Q: The target is putative lipocalin-5 1 from Rhipicephalus microplus: MVLYSASVILLAITTSTAQDAGVPVTTSSQLADALSVMNNAVAIYSTLDSPLEHCFSAELTALRPEDQLATYVFQLQTPLGYIQMPPFCVNLTTSASGEFLFGPCGDLFPDFPANVLYFNGENCIIASVVLFGARQCMMGVTKEFKDSVPEECTQQFDQHCGPKRYTLYSKEECT

The starting design is a 70-residue minibinder: QDQIKKLFQLFKLMAREAKESVEDEDDKEELEDLLKELDEGEKGEGKPNSEEVLMKLFNRLMRFFRRLQQ

Co-folded model of the target and the binder:
């Protein structure tokens, strides 16, 4: 009675289940892949309630793994109206723990730390970031999903970041 | 067209809000100096180096926020 090779089947089953659940991003290649997928993202939740982060979105404007570089342009709704920030540069080189650095492009060395805590492979990312003077845990989804946030991602946010959860995006506020 | 002016005004707003929340007197003084330079940069908007001035002051503000985390 040999239904399957027991050792090979057990390994395949466990790896398939783990791969379906989403994982932290810990390597430069994984980071580049995650940023490539999250090329037009809308921030949904944060552990910090800041009026500067409401209706916050990001667009990937360059991805050059050969230069260890990605660039993003952020948009936000402020008391002064809808504003596009100067570009931010991401150093795609990760530490052993998966930490990477980002910051304003230009003369500055990017030195704001971040870690991707969860990426589901297709439309949702959760990251610990230092932004606007505070470390916070943020969840973003691709623009297509801003009004239909996957339930799994919200559960992962509460698990990685909770219990504080502030809503950064709503259709009523951000349109 | 007026994006540079809006950015100067946004950075002033950010610096003013930070100044109201910090307690360290040296931090307040640094934010006051930054607000003065932002105001001068806004008044000089339209000059050839306005974008360079804006970026330098933005980088200073972001480094200030980075230090508050330490």
């Amino acid at each position: 009675m040999v239904l399957y090779s027991a050792s090979v089947i057990l390994l395949a089953i466990t790896t398939s289940t783990a791969q379906d659940a989403g994982v932290p991003v810990t390597t430069s290649s994984q980071l580049a892949d995650a940023l490539s997928v999250m090329n037009n993202a809308v921030a949904i939740y944060s552990t910090l309630d800041s009026p500067l982060e409401h209706c916050f979105s990001a667009e990937l404007t360059a991805l050059r793994p050969e230069d260890q570089l990605a660039t993003y342009v952020f948009q936000l709704q402020t008391p002064l109206g809808y504003i596009q920030m100067p570009p931010f540069c991401v150093n795609l080189t990760t530490s052993a723990s998966g930490e990477f650095l980002f910051g304003p492009c230009g003369d500055l060395f990017p030195d704001f730390p971040a870690n991707v805590l969860y990426f589901n492979g297709e439309n949702c990312i959760i990251a610990s970031v230092v932004l606007f003077g505070a470390r916070q845990c943020m969840m973003g989804v691709t623009k297509e999903f801003k009004d239909s946030v996957p339930e799994e991602c919200t559960q992962q946010f509460d698990q990685h970041c909770g219990p504080k959860r502030y809503t950064l995006y709503s259709k009523e506020e951000c349109t | 067209q007026d994006q540079i002016k809006k950015l100067f005004q946004l950075f002033k707003l950010m610096a003013r809000e930070a100044k109201e929340s910090v307690e360290d007197e040296d931090d307040k003084e640094e934010l006051e100096d930054l607000l003065k330079e932002l105001d001068e940069g806004e008044k000089g908007e339209g000059k050839p180096n306005s974008e360079e001035v804006l970026m330098k002051l933005f980088n200073r503000l972001m480094r200030f926020f980075r230090r508050l985390q330490q």

How does it sit on the target?

A: This helical binder has no reliably predicted placement. All structures and binding changes described here are computed, not experimentally observed.

Q: What do the binder mutations Gln3→Glu, Leu13→Phe and Phe58→Ile do?

A: Gln3 and Leu13 lie in helix 1 and Phe58 in helix 3, all without assignable contacts. Predicted binding is reduced. The placement stays uncertain, leaving no structural explanation.

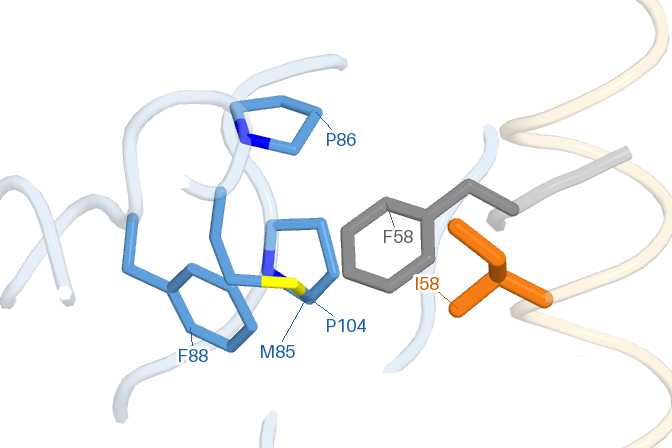
Phe58→Ile, with the old side chain gray, the new one orange, and target Met85, Pro86, Phe88 and Pro104 blue. The close-ups each come from a single predicted structure, whose polar contacts are dashed; the text follows the consensus of the predictions, so the two can differ.

Q: And Leu7→Phe in helix 1 with Gln69→Trp in helix 3?

A: Neither original residue has a defined partner, and the pair is predicted to be neutral. Phe7 lies against target Ile83 through Pro86, and Trp69 against target Val130 and Arg135, yet these contacts bring no evident advantage. The start remains the parent sequence.

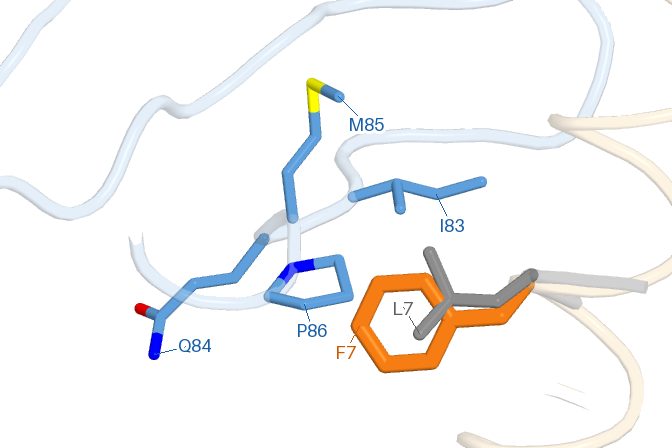
Leu7→Phe beside target Ile83, Gln84, Met85 and Pro86.

Q: What about Phe11→Val, Glu17→Trp and Met62→Val?

A: This trial, again in helices 1 and 3, is predicted to impair binding. No dependable pose emerges to show why.

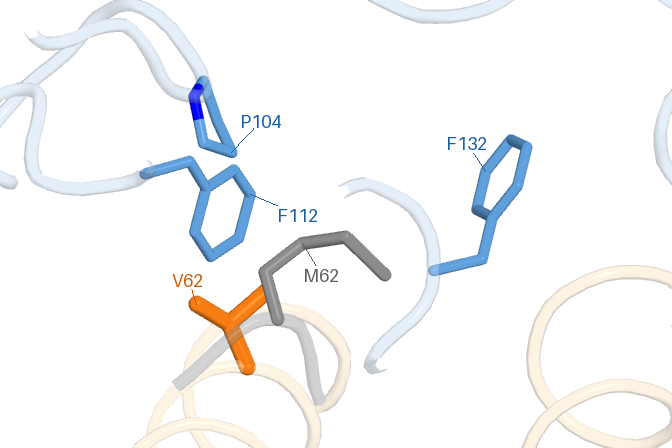
Met62→Val with target Pro104, Phe112 and Phe132.

Q: How do Phe65→Glu and Leu68→Tyr fare?

A: Both sit late in helix 3, with no known partners. Predicted binding is unchanged and the placement still unresolved, so neither is kept.

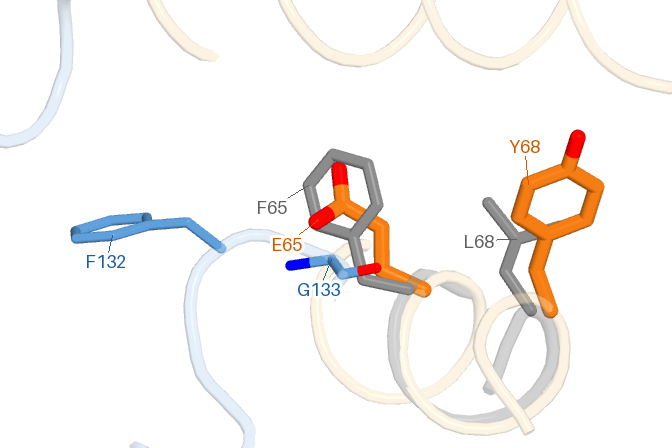
Phe65→Glu and Leu68→Tyr with target Phe132 and Gly133.

Q: And Leu7→Arg, Met62→Gly and Arg63→Tyr?

A: The original contacts are again unknown, and the set is predicted to be deleterious. Glycine may destabilize helix 3, but there is no trustworthy pose to consult.

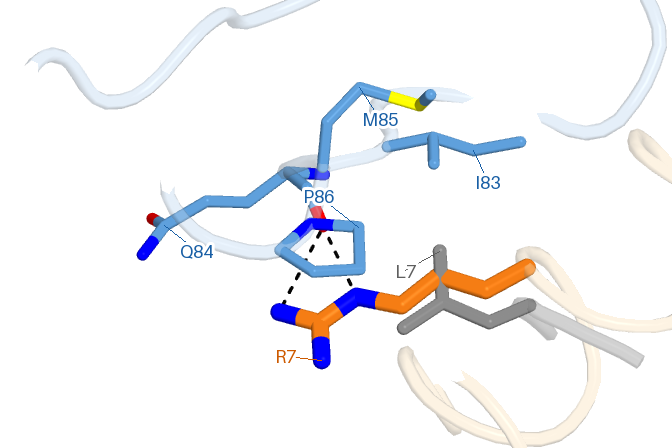
Leu7→Arg beside target Ile83, Gln84, Met85 and Pro86.

Q: What happens with Gln3→Asn and Gln9→Ile?

A: Both glutamines are in helix 1, without established contacts. Predicted binding is greatly improved, and this becomes the parent sequence. Asn3 hydrogen-bonds to the backbone of target Gln84, while Ile9 rests on target Leu80. A short polar side chain and a hydrophobic one plausibly anchor the helix together, though their contributions cannot be separated.

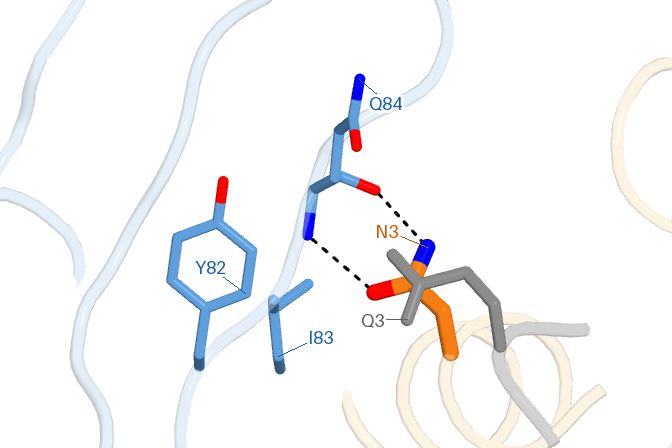
Gln3→Asn with target Tyr82, Ile83 and Gln84.

Q: What about Gln1→Asn, Asn59→Val and Phe65→Arg?

A: Gln1, at the chain's start, has no lasting contact. In helix 3, Asn59 grazes target Pro104, Cys105 and Asp107, and Phe65 lies against target Gly133. The trio is predicted to be strongly beneficial and is carried forward.

Asn1 stays free, Val59 settles on target Pro104, and Arg65 keeps the Gly133 contact while hydrogen-bonding to the backbone of target Phe132. Binder Glu51 gains target Pro86, and binder Met55 gains target Phe88 and Pro104, while helix 1 loses some contacts. Helix 3 may be better seated overall.

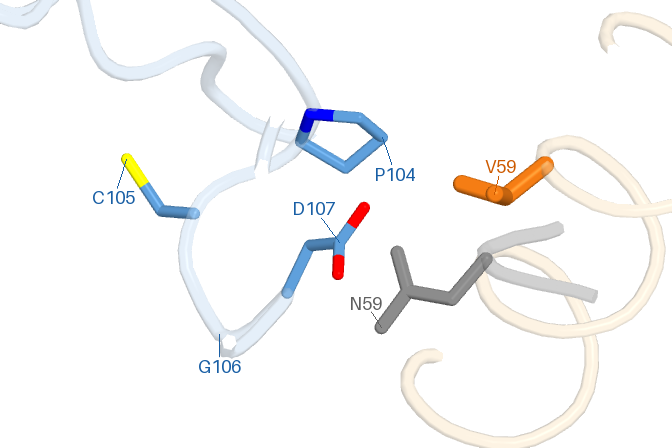
Asn59→Val with target Pro104, Cys105, Gly106 and Asp107.

Q: And Ile9→Thr, Phe11→Ile and Met55→Tyr?

A: On the target, Ile9 touches Leu80, Phe11 touches Met85, and Met55 spans Pro86, Phe88 and Pro104. Predicted binding is sharply reduced. Thr9 still meets Leu80, but Ile11 loses steady contact and Tyr55 keeps only Pro86. A rigid ring may fit poorly where flexible methionine did, although all three mutations could contribute.

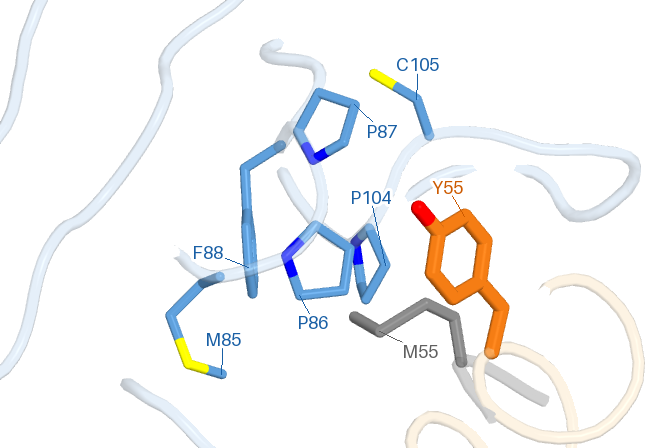
Met55→Tyr with target Met85, Pro86, Pro87, Phe88, Pro104 and Cys105.

Q: What follows from Lys6→Val, Met62→Phe and Arg65→Asn?

A: Lys6 hydrogen-bonds to the target backbone at Leu80, as Arg65 does at Phe132. Met62 contacts target Phe112, Phe132 and Gly133. These mutations are predicted to impair binding severely, and the placement becomes uncertain. Valine's side chain cannot hydrogen-bond, asparagine may fall short, and phenylalanine may crowd the target's rings.

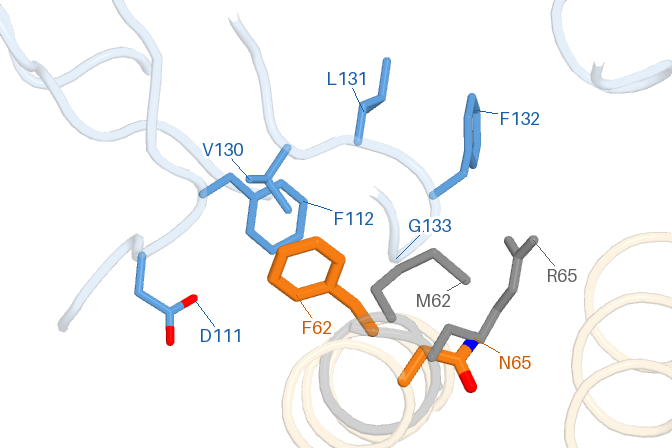
Met62→Phe and Arg65→Asn with target Asp111, Phe112 and Val130 through Gly133.

Q: How about Asn3→Asp, Phe11→Tyr and Phe58→Met?

A: Asn3 bonds to target Gln84, Phe11 meets target Met85, and Phe58 nestles among target Met85, Phe88, Pro104 and Phe132. The combination is predicted to be deleterious. Asp3 preserves the backbone hydrogen bond, but Tyr11 and Met58 only brush the surface, suggesting that lost aromatic packing is the cost.

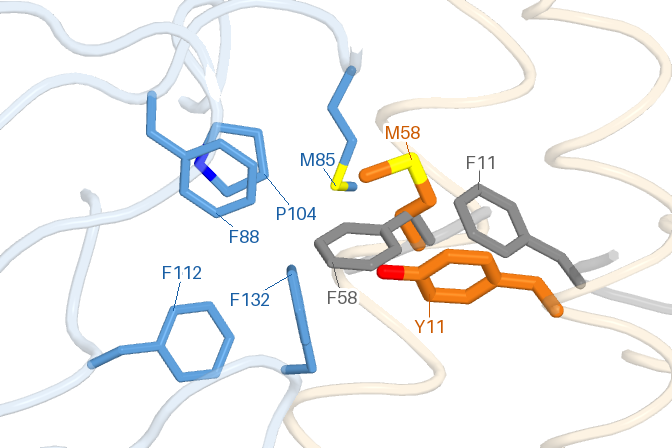
Phe58→Met and Phe11→Tyr with target Met85, Phe88, Pro104, Phe112 and Phe132.

Q: And Phe11→His, Glu51→Lys and Arg65→Val?

A: Their target partners are Met85 for Phe11, Pro86 for Glu51, and Phe132 and Gly133 for Arg65. Predicted binding is greatly reduced, with no settled pose. Losing arginine's hydrogen bond, putting a more polar ring beside Met85 and reversing a charge are all possible causes.

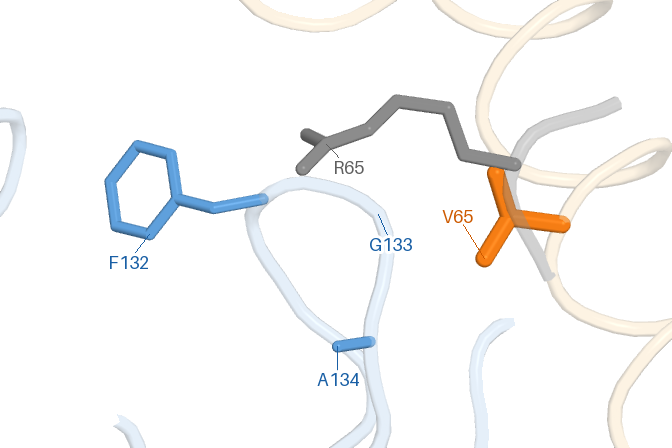
Arg65→Val with target Phe132, Gly133 and Ala134.

Q: What do Leu7→Phe, Glu51→Tyr and Arg63→Tyr do?

A: Leu7 lies on target Ile83, Met85 and Pro86, and Glu51 also touches Pro86. Arg63 forms salt bridges with target Asp107 and Asp111 and bonds to the backbone of target Phe109. The trial is predicted to be highly deleterious, and the binder can no longer be placed reliably. Tyrosine cannot replace those salt bridges, a plausible cause, though not an isolated one.

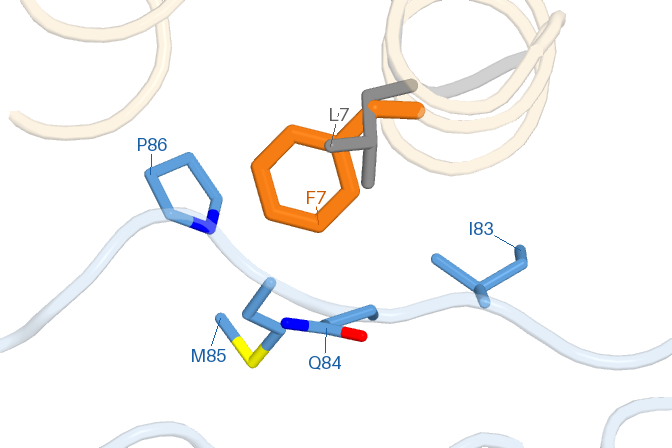
Leu7→Phe with target Ile83, Gln84, Met85 and Pro86.

Q: What about Ile9→Leu with Leu10→Val?

A: Ile9 contacts target Leu80, and Leu10 reaches target Leu52. Predicted binding is much reduced. Leu9 retains Leu80, while the shorter Val10 trades Leu52 for target Thr78, Leu80 and Ile83. Binder Met55 also loses target Phe88. Shape and reach seem to matter here, beyond simply being hydrophobic.

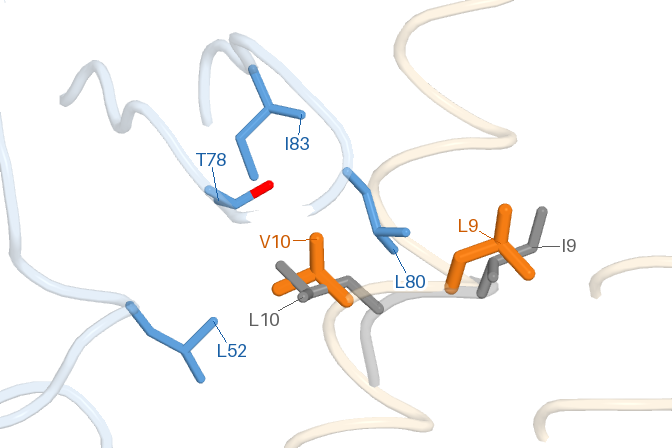
Leu10→Val and Ile9→Leu with target Leu52, Thr78, Leu80 and Ile83.

Q: And Asn3→Ile, Ile4→Tyr and Val59→Asn?

A: On the target, Asn3 bonds to Gln84, Ile4 skims Pro86, and Val59 rests on Pro104. Together the mutations are predicted to impair binding heavily. The pose is unresolved, perhaps because one helix loses a hydrogen-bonding side chain and the other a nonpolar contact.

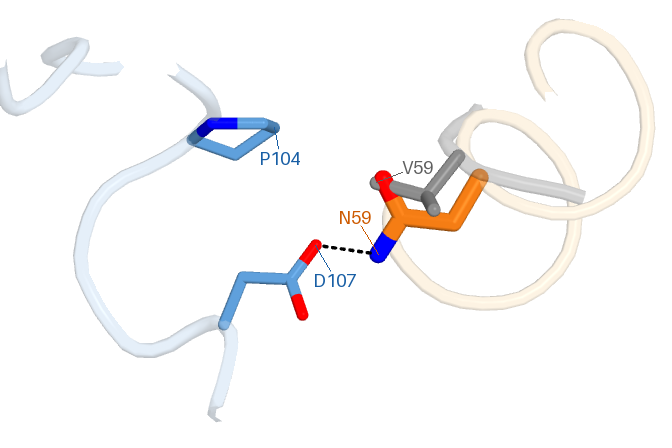
Val59→Asn with target Pro104 and Asp107.

Q: How do Ile4→Lys, Ile9→Gln and Val59→Ser fare?

A: Ile4 lightly touches target Pro86, while Ile9 and Val59 sit against target Leu80 and Pro104, respectively. Predicted binding is strongly reduced. Lys4 finds no stable partner, Gln9 only grazes Leu80, and Ser59 hydrogen-bonds to target Asp107. That bond apparently cannot repay the lost hydrophobic packing.

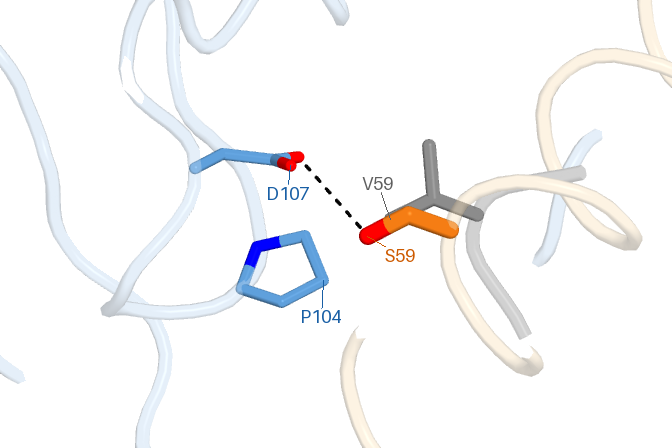
Val59→Ser with target Pro104 and Asp107.

Q: What happens with Phe11→Trp, Leu31→Ala and Gln69→Asn?

A: Phe11 touches target Met85, and Leu31 in helix 2 has no steady partner. Gln69 lies against target Ala134 and Arg135, bonding to the latter's backbone. The set is predicted to improve binding and is kept.

Trp11 spans target Met85 and Phe132, Asn69 bonds to the backbone of target Gly133, and Ala31 stays off the interface. Binder Met62 loses its Gly133 contact. The larger ring's reach may help, but no variant tests it alone.

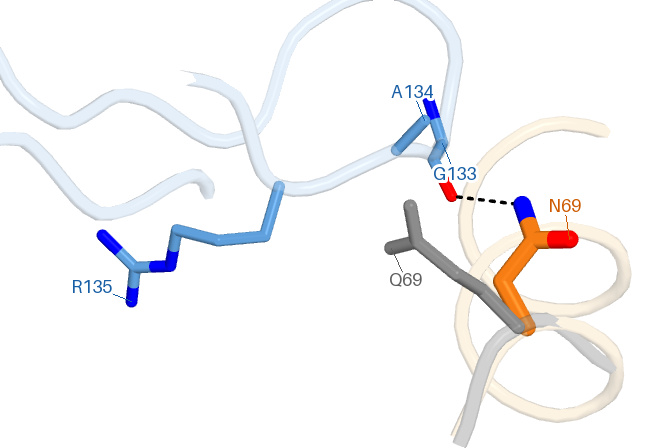
Gln69→Asn with target Gly133, Ala134 and Arg135.

Q: Which design is best overall?

A: That one, with a confidently modelled interface and predicted binding greatly improved over the start. It carries Gln1→Asn, Gln3→Asn, Gln9→Ile, Phe11→Trp, Leu31→Ala, Asn59→Val, Phe65→Arg and Gln69→Asn.

Its sequence is: NDNIKKLFILWKLMAREAKESVEDEDDKEEAEDLLKELDEGEKGEGKPNSEEVLMKLFVRLMRFRRRLNQ

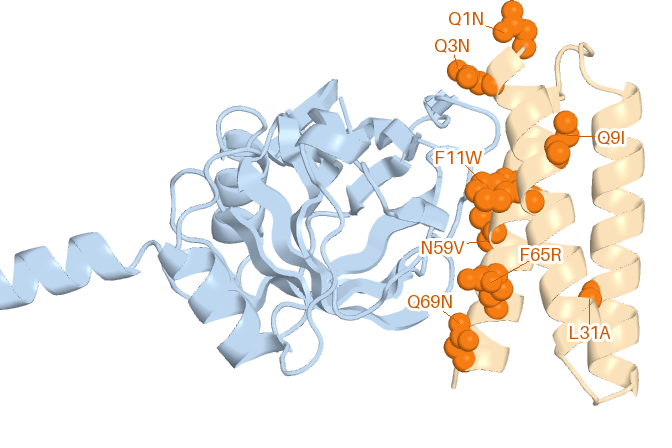
The final complex, with the target pale blue, the binder pale orange and side chains differing from the start as orange spheres.

Q: What does this target want from a binder?

A: The predictions favor hydrophobic packing from helices 1 and 3. In helix 1, Leu7, Ile9 and Leu10 cover the patch around target Leu52, Leu80 and Ile83, while a large aromatic at position 11 reaches target Met85 and Phe132. In helix 3, flexible Met55 and Met62, aromatic Phe58 and compact Val59 cover target Phe88, Pro104, Phe112 and Phe132.

Around that core, they favor hydrogen bonds to the target backbone from binder Asn3, Lys6, Arg65 and Asn69, plus positive charge from binder Arg63 and Arg66 facing the target's acidic Asp107 and Asp111 loop.

They disfavor polar residues at binder positions 9 and 59, smaller side chains at 10, 11 and 58, rings at 55 and 62, and losing arginine at 63 or 65. Because the mutations come in groups, each single-position preference remains an inference.